The target is dihydrofolate reductase from Bacillota.

Target sequence: MKNLYMIVAMTEKTRAIGKNNDMLYHLPEDLKYFKQTTQGHTIVIGYNTYMSFPKRPLPNRKNIVLTRKNRVIEGVEILHSIEEVLDYAKVHSEEQIFICGGDTIYEQFMPYVSKLYLTVIEEETPVEAEAFFPEVDTDVWKKTEENPSKEWNGTTPNYTFTVWEKR

Starting antibody Fv (heavy chain H: and light chain L:, each numbered sequentially; target residues carry no prefix): VH: EVQLQQSGAELVRPGALVKLSCKASGFTVSSHYLHWVKQRPEQGLELIGWIRASIRQIIYDPKFQDKASITADTSSNTAYLQLSSLTSEDTAVYYCARLAMFGYLYWGQGTTLTVSS VL: DIKMTQSPSSMSASLGESVTITCKASRDISDALSWYQQKPWKSPKTLIYYADDLADGVPSRFSGSGSGQDYSLTISSLESDDTATYYCLQDYNLIFTFGSGTKLELK

Modelled complex:
Amino acid sequence: MKNLYMIVAMTEKTRAIGKNNDMLYHLPEDLKYFKQTTQGHTIVIGYNTYMSFPKRPLPNRKNIVLTRKNRVIEGVEILHSIEEVLDYAKVHSEEQIFICGGDTIYEQFMPYVSKLYLTVIEEETPVEAEAFFPEVDTDVWKKTEENPSKEWNGTTPNYTFTVWEKR
Amino acid sequence: EVQLQQSGAELVRPGALVKLSCKASGFTVSSHYLHWVKQRPEQGLELIGWIRASIRQIIYDPKFQDKASITADTSSNTAYLQLSSLTSEDTAVYYCARLAMFGYLYWGQGTTLTVSS
Amino acid sequence: DIKMTQSPSSMSASLGESVTITCKASRDISDALSWYQQKPWKSPKTLIYYADDLADGVPSRFSGSGSGQDYSLTISSLESDDTATYYCLQDYNLIFTFGSGTKLELK
């Protein structure tokens, strides 16, 4: 799908990500990058990850929550399957659609997305994590942008903004 | 619901040691950044330090490096601030706070510490 | 160590007026700034986080603005309940620093 993307922050060695209502690291420049990149566009997010946000829905973008259960959330479109998201993307071909997790959502959408926005976190010692981003097969994916964050903030690991596209 | 319940007010003598507690509910204390903040009257707010046990990190503001000890107990879901060699300068309200996405802070109700001879 | 310079230190204003409080960071903090209201004997209450995001349950007459090093909190149409001390906080790094506070009183 040309208009379907993923966006995530993950650790370099283990591809660890936050799970449910937990962020793995506090990365203000990555949060700004996320906000700017998705603003004015559509996000697709799993129910538990959505409920972890301090403000819901995320402002200035369309929020789609993916859940198998019958739910009604004010200000949010509910979709129930991958197929419904793919149909939405097909009908709304002018929209840019960002898959924002959690972990099972990333795995399910990996075959269908055309672009990956990966913030890659360098850490000395892998943290204990319960959730991981899917393997990025470099035979399928080509890194097209790489922008290291040069401002070490003194309290969090270094990281690099990367963009990947299918070969 | 995220809540931080702090221990009750303390009245202690100079030179003593005190251990303040911050019990978390609605989240696992070890899996989040938990900050301790000091507020003296008319001095405003200042960070003491923070802990995130899941990544085995504890950081102190340099001026509290030799004053404070921050720990967390996963089994009781409680964070602790220990203050040593107490002086009148340590008389303050102490807050714990949990950092969430986008820099949102959940605050405890505060613990008043009075150091008096 | 990121210094936050908050001004003014105190102010008086009338019901219905609009007031603005400013914070300047000693470096670019990438919108990692929040605003807190504190009433006597109470813990701080989040008003604004991430420069301009309004916390749930906070009236829309509170607004945040700014970027880079310069940030503002605006309170439009002041109400009696707004009498408090206001602080900014940077979370660009986890060694938080706070503005010195602004005590707002109604005339």

All structures and binding effects here are computed, and none has been tested experimentally.

## Step 1: L:R27V

L:Arg27, in CDR-L1, forms a salt bridge with Glu151. Variant L:R27V is predicted to preserve affinity. Valine finds no lasting partner, which suggests that the bridge contributes little, as is common for exposed ion pairs. The starting design remains our template.

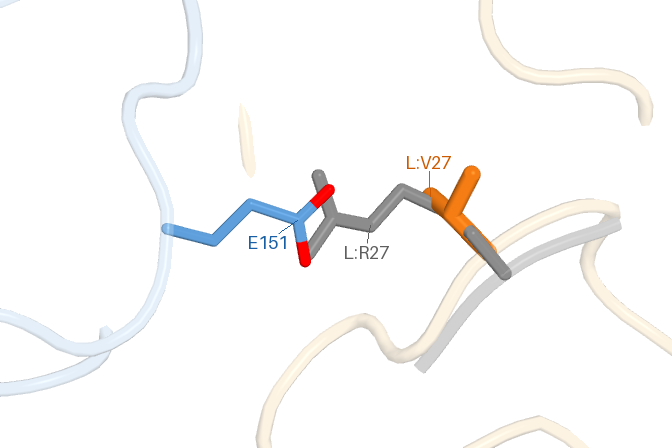
L:R27V beside Glu151, with the old side chain gray, the new one orange and target residues blue. Dashes in these pictures mark polar contacts in a single prediction; the description keeps to bonds found in a majority of the models.

## Step 2: H:Y106F

H:Tyr106, in CDR-H3, only grazes Pro54. The H:Y106F mutant should bind about as well as the template. Phenylalanine makes no steady contact, and the hydroxyl seems dispensable. The substitution is not kept.

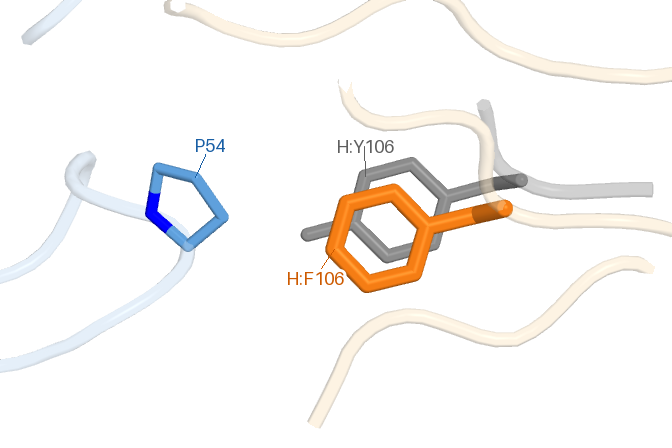
H:Y106F beside Pro54.

## Step 3: H:S54T, H:R98S and L:S30R

H:Ser54 has no steady partner, H:Arg98 brushes Asn21, and L:Ser30 lies lightly against Pro28, Glu29 and Lys32. Together, the substitutions lower predicted affinity sharply, and the template stands. The antibody cannot be placed reliably, so there are no new contacts to inspect. Arginine might crowd the target helix, or serine might support the base of CDR-H3 poorly, but neither change is isolated.

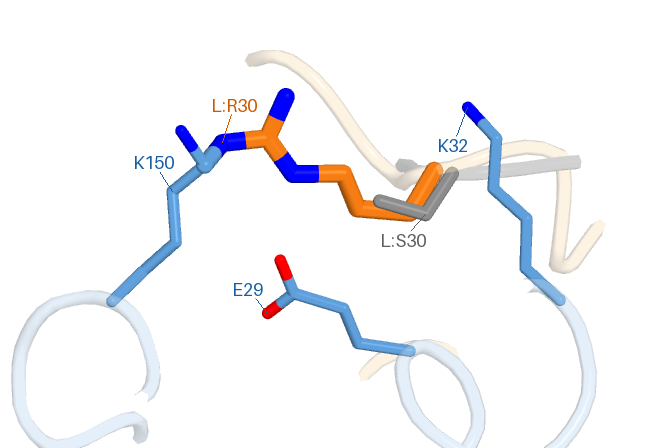
L:S30R with Glu29, Lys32 and Lys150.

## Step 4: H:Y33S, H:L99S and L:L54Q

H:Tyr33 and H:Leu99 both rest against His26, while the backbone of L:Leu54 hydrogen-bonds to Lys55. The computed call is much worse, and the trio is discarded. No credible binding orientation emerges. Serines would plausibly leave a gap around His26, although the glutamine may share the blame.

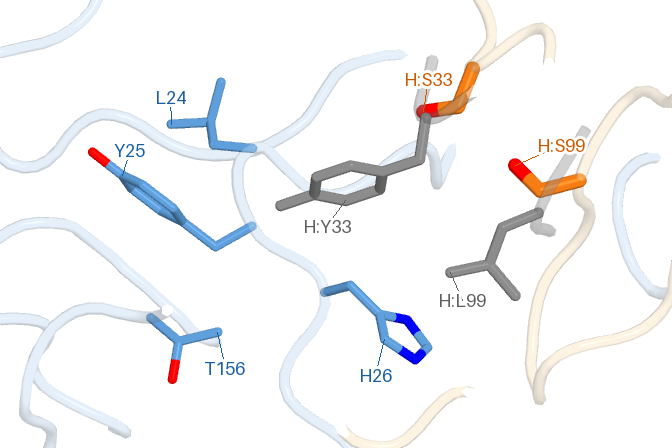
H:Y33S and H:L99S with Leu24, Tyr25, His26 and Thr156.

## Step 5: H:I55L and H:F102W

H:Ile55, in CDR-H2, touches Val127, and H:Phe102, in CDR-H3, sits against Leu31, Phe34 and Leu58. In this model, the pair appears to leave the antibody better at binding. H:Leu55 reaches Tyr25 as well as Val127, and H:Trp102 meets Leu31, Phe34 and Pro54. Leucine's different branching, the broader indole or both may fit these nonpolar patches more closely. Both enter the template.

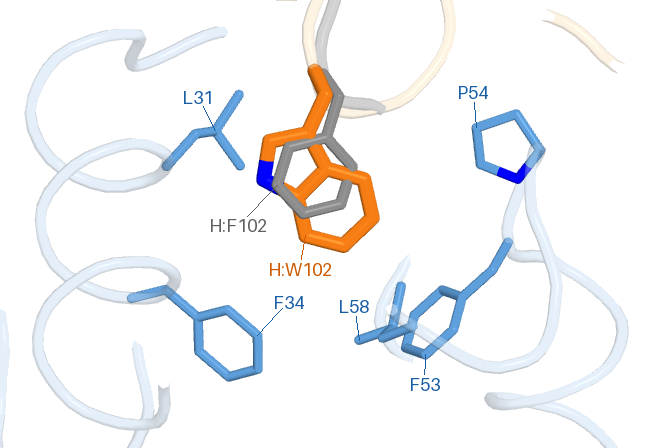
H:F102W among Leu31, Phe34, Phe53, Pro54 and Leu58.

## Step 6: H:L55I, H:W102F and L:L94Q

This step reverses both of those substitutions and replaces L:Leu94, which lies against His26, Thr155 and Thr156 and bonds to Thr155 through its backbone. Incorporating the set is expected to reduce affinity, so the template stays. H:Ile55 holds Tyr25 and Val127, but H:Phe102 lacks the Pro54 contact, and L:Gln94 engages only Thr155. The reversals alone could explain the decline, leaving glutamine's effect uncertain.

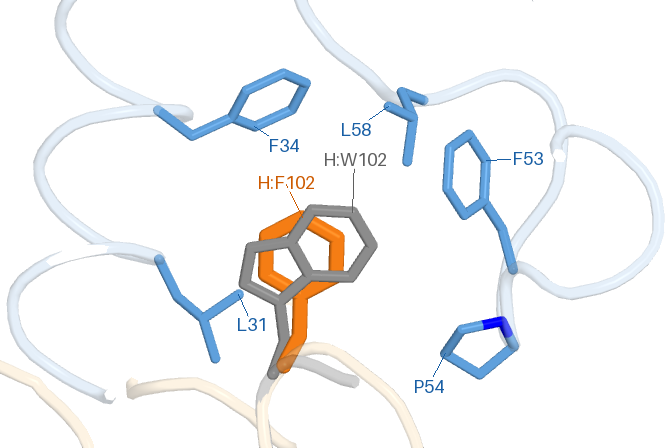
H:W102F among Leu31, Phe34, Phe53, Pro54 and Leu58.

## Step 7: H:R98G and L:Y92R

H:Arg98 has no steady contact in this template. L:Tyr92, in CDR-L3, hydrogen-bonds to Glu29 and holds Asn153 by packing and a backbone hydrogen bond. The variant is predicted to be strongly affinity-lowering and is dropped. L:Arg92 forms a salt bridge with Glu29 but releases Asn153, and heavy-chain packing against Leu24 and Tyr25 diminishes. An ion pair may be a poor exchange for the ring, and glycine may also loosen CDR-H3.

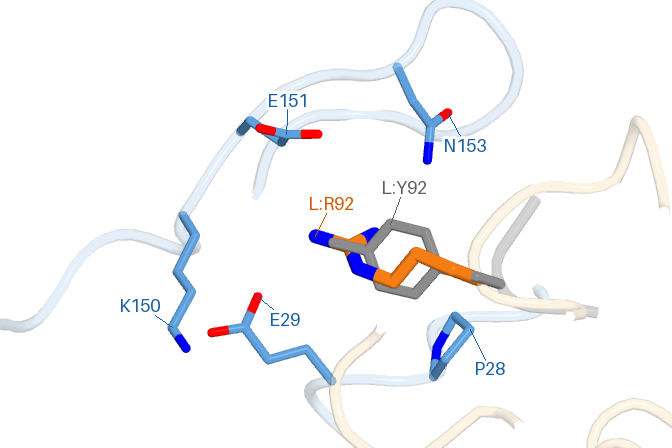
L:Y92R with Pro28, Glu29, Lys150, Glu151 and Asn153.

## Step 8: H:R52K, H:S54T and H:R98H

H:Arg52, in CDR-H2, hydrogen-bonds to the backbone of Met23 and Leu24 and leans on Leu24. H:Ser54 and H:Arg98 have no steady partners. The triple mutant should bind more tightly than the template, and it takes over that role. H:Lys52 keeps the hydrogen bonds without the packing, while H:Thr54 and H:His98 remain unengaged. An amine suits backbone carbonyls, but the contacts do not explain the gain.

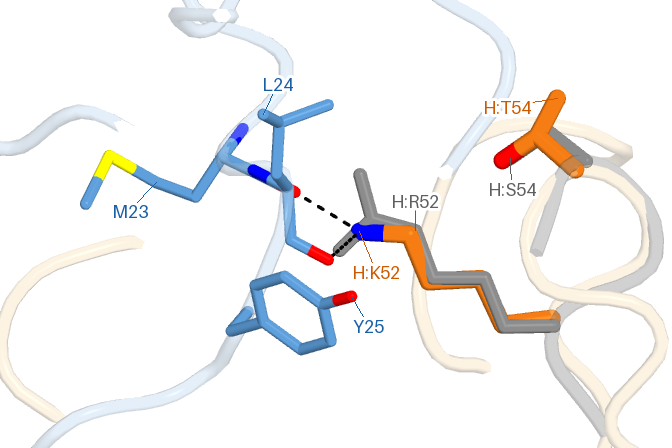
H:R52K and H:S54T with Met23, Leu24 and Tyr25.

## Step 9: H:T54W

The newly installed H:Thr54 has no regular contact with the target. Tryptophan here lowers predicted affinity, so threonine stays. H:Trp54 lies against Lys19 and Glu128 and bonds to the Glu128 backbone, while L:Leu94 loses its packing with Thr155. Covering charged residues with a large ring may cost more in lost hydration than the contacts repay.

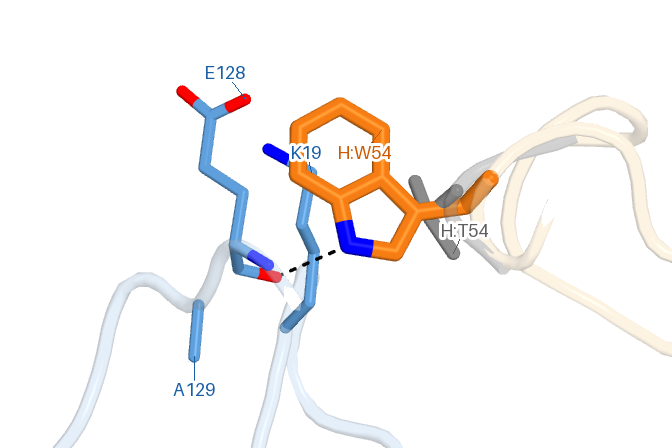
H:T54W with Lys19, Glu128 and Ala129.

## Step 10: H:H32S and L:N93Q

H:His32, in CDR-H1, touches and hydrogen-bonds to Asp22. L:Asn93 bonds to the Asn153 backbone and contacts Asn153 and Thr155. The computed call is no real difference, and the template is unchanged. H:Ser32 keeps the Asp22 bond, but L:Gln93 only skims Asn153 and L:Leu94 releases Thr155. New heavy-chain contacts with Asn20 and Thr155 may compensate.

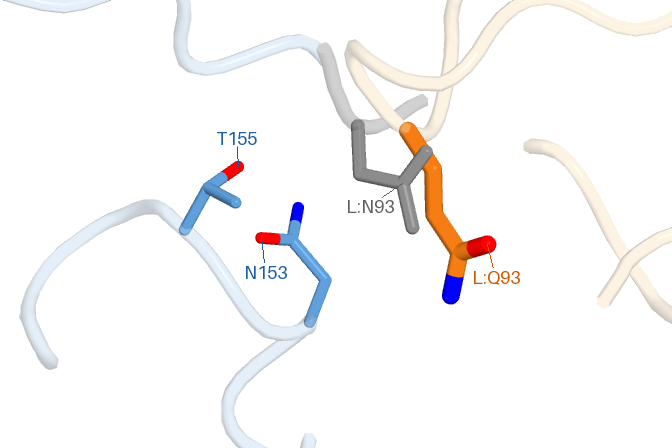
L:N93Q with Asn153 and Thr155.

## Step 11: H:L55E

H:Leu55 nestles against Tyr25 and Val127. In this model, H:L55E appears to leave the antibody worse at binding, and leucine is retained. Glutamate touches only Val127, and nearby H:Lys52 loses its bond to Met23. A carboxylate is probably ill suited to this nonpolar patch.

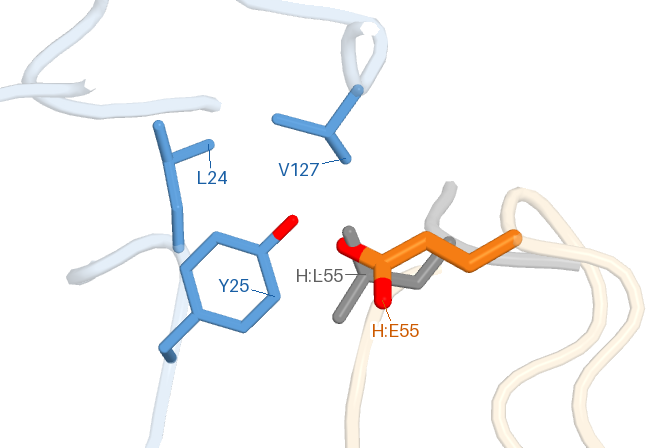
H:L55E with Leu24, Tyr25 and Val127.

## Step 12: H:Y104A

H:Tyr104, in CDR-H3, rests on Pro54. Incorporating H:Y104A is expected to reduce affinity, so it is not carried forward. Alanine still touches Pro54, while L:Asn93 loses some of its hold on Asn153 and Thr155. The local contact does not explain the decline; perhaps a larger side chain is needed to brace the binding loops.

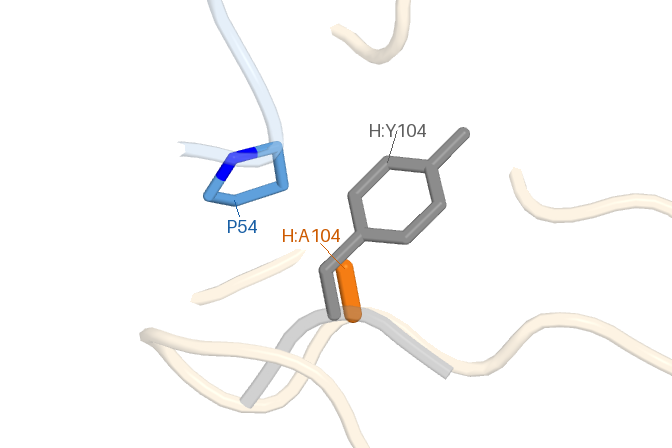
H:Y104A beside Pro54.

## Step 13: H:G103M

H:Gly103, also in CDR-H3, just brushes His26 and Leu31. Variant H:G103M is predicted to be affinity-lowering, and glycine stays. Methionine presses against His26, Pro28 and Leu31, but L:Ala32 loses Pro28 and L:Asp91 loses a hydrogen bond to His26. The added side chain seems to intrude on a surface the light chain already uses.

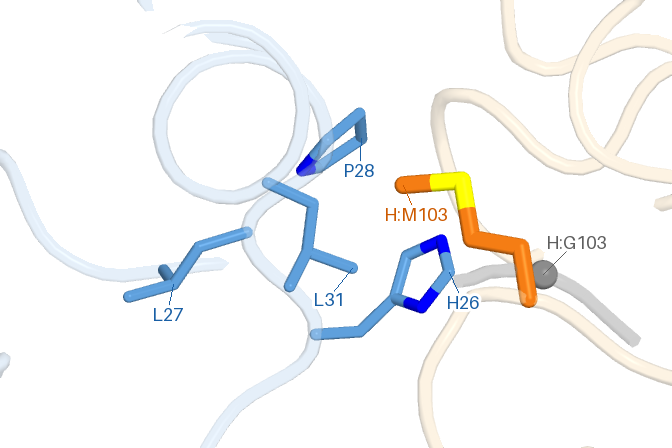
H:G103M with His26, Leu27, Pro28 and Leu31.

## Step 14: L:S30N, L:N93S and L:L94P

L:Ser30 skims Pro28, Glu29 and Lys32. L:Asn93 holds Asn153 and Thr155, and L:Leu94 contacts His26, Thr155 and Thr156. This mutant should bind less tightly than the template and is set aside. L:Asn30 engages Glu29 and Lys32, but L:Ser93 and L:Pro94 scarcely reach the target, and their neighbors L:Tyr92 and L:Ile95 lose Asn153 and Thr155, respectively. This broad loosening of CDR-L3 is the likely cost. Proline, rigid and lacking an amide hydrogen, could contribute, though it is not tested alone.

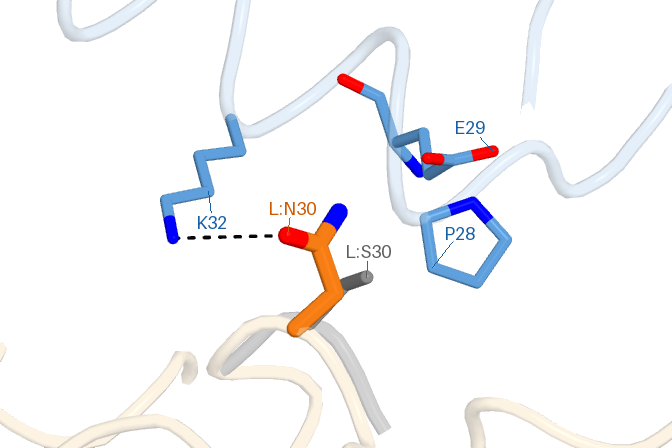
L:S30N with Pro28, Glu29 and Lys32.

## Step 15: H:Y104L

H:Tyr104, still against Pro54, now becomes leucine. The substitution raises predicted affinity and joins the template. H:Leu104 only grazes Pro54, but H:Ser31 bonds to Asn20, H:Trp50 meets Thr155, and H:Trp102 trades Phe34 for Lys55. The salt bridges from L:Asp31 to Lys32 and L:Asp52 to Lys35 disappear. Given the alanine result, leucine may supply enough bulk to support the loop while letting the interface settle better than tyrosine does.

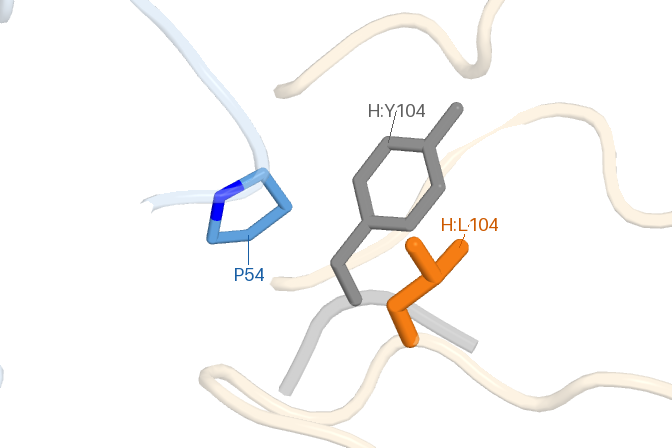
H:Y104L beside Pro54.

## The resulting design

The best design carries H:R52K, H:S54T, H:I55L, H:R98H, H:F102W and H:Y104L, with the original light chain. Its interface is modeled with confidence, and it is predicted to bind far better than the starting antibody.

Final sequence: VH: EVQLQQSGAELVRPGALVKLSCKASGFTVSSHYLHWVKQRPEQGLELIGWIKATLRQIIYDPKFQDKASITADTSSNTAYLQLSSLTSEDTAVYYCAHLAMWGLLYWGQGTTLTVSS VL: DIKMTQSPSSMSASLGESVTITCKASRDISDALSWYQQKPWKSPKTLIYYADDLADGVPSRFSGSGSGQDYSLTISSLESDDTATYYCLQDYNLIFTFGSGTKLELK

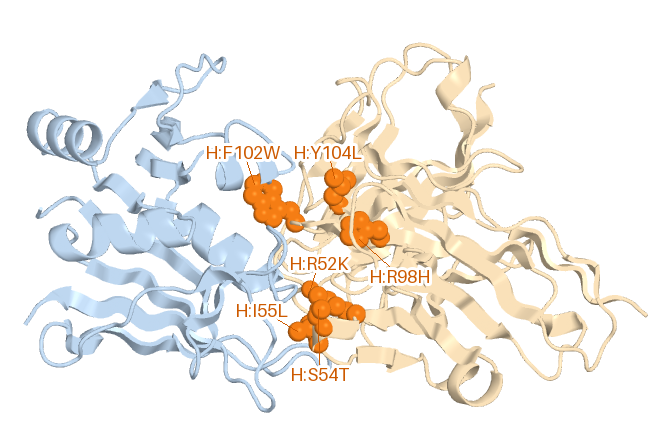
The whole final complex, with the target pale blue, the binder pale orange and side chains that differ from the start as orange spheres.

## What this target wants

The predictions favor nonpolar side chains on the target's hydrophobic patches: H:Leu55 against Tyr25 and Val127, and H:Trp102 against Leu31, Phe53, Pro54 and Leu58, although their benefit is seen only jointly. They also favor keeping His26 surrounded by H:Tyr33, H:Leu99 and L:Leu94, with L:Asp91 supplying hydrogen bonds and H:Gly103 leaving room.

Around this core, the preferred models place a donor such as H:Lys52 at the Met23 and Leu24 backbone, aromatic L:Tyr50 along the helix from Pro28 to Lys35, and L:Tyr92 against Asn153. At H:104, leucine is favored over tyrosine, and tyrosine over alanine.

The predictions argue against a negative charge at H:55, bulky replacements at H:54 or H:103, and changes that broadly detach CDR-L3. Serine and glycine at H:98 are suspect, though neither is tried alone. Added contacts do not reliably improve predicted binding, and some salt bridges appear expendable.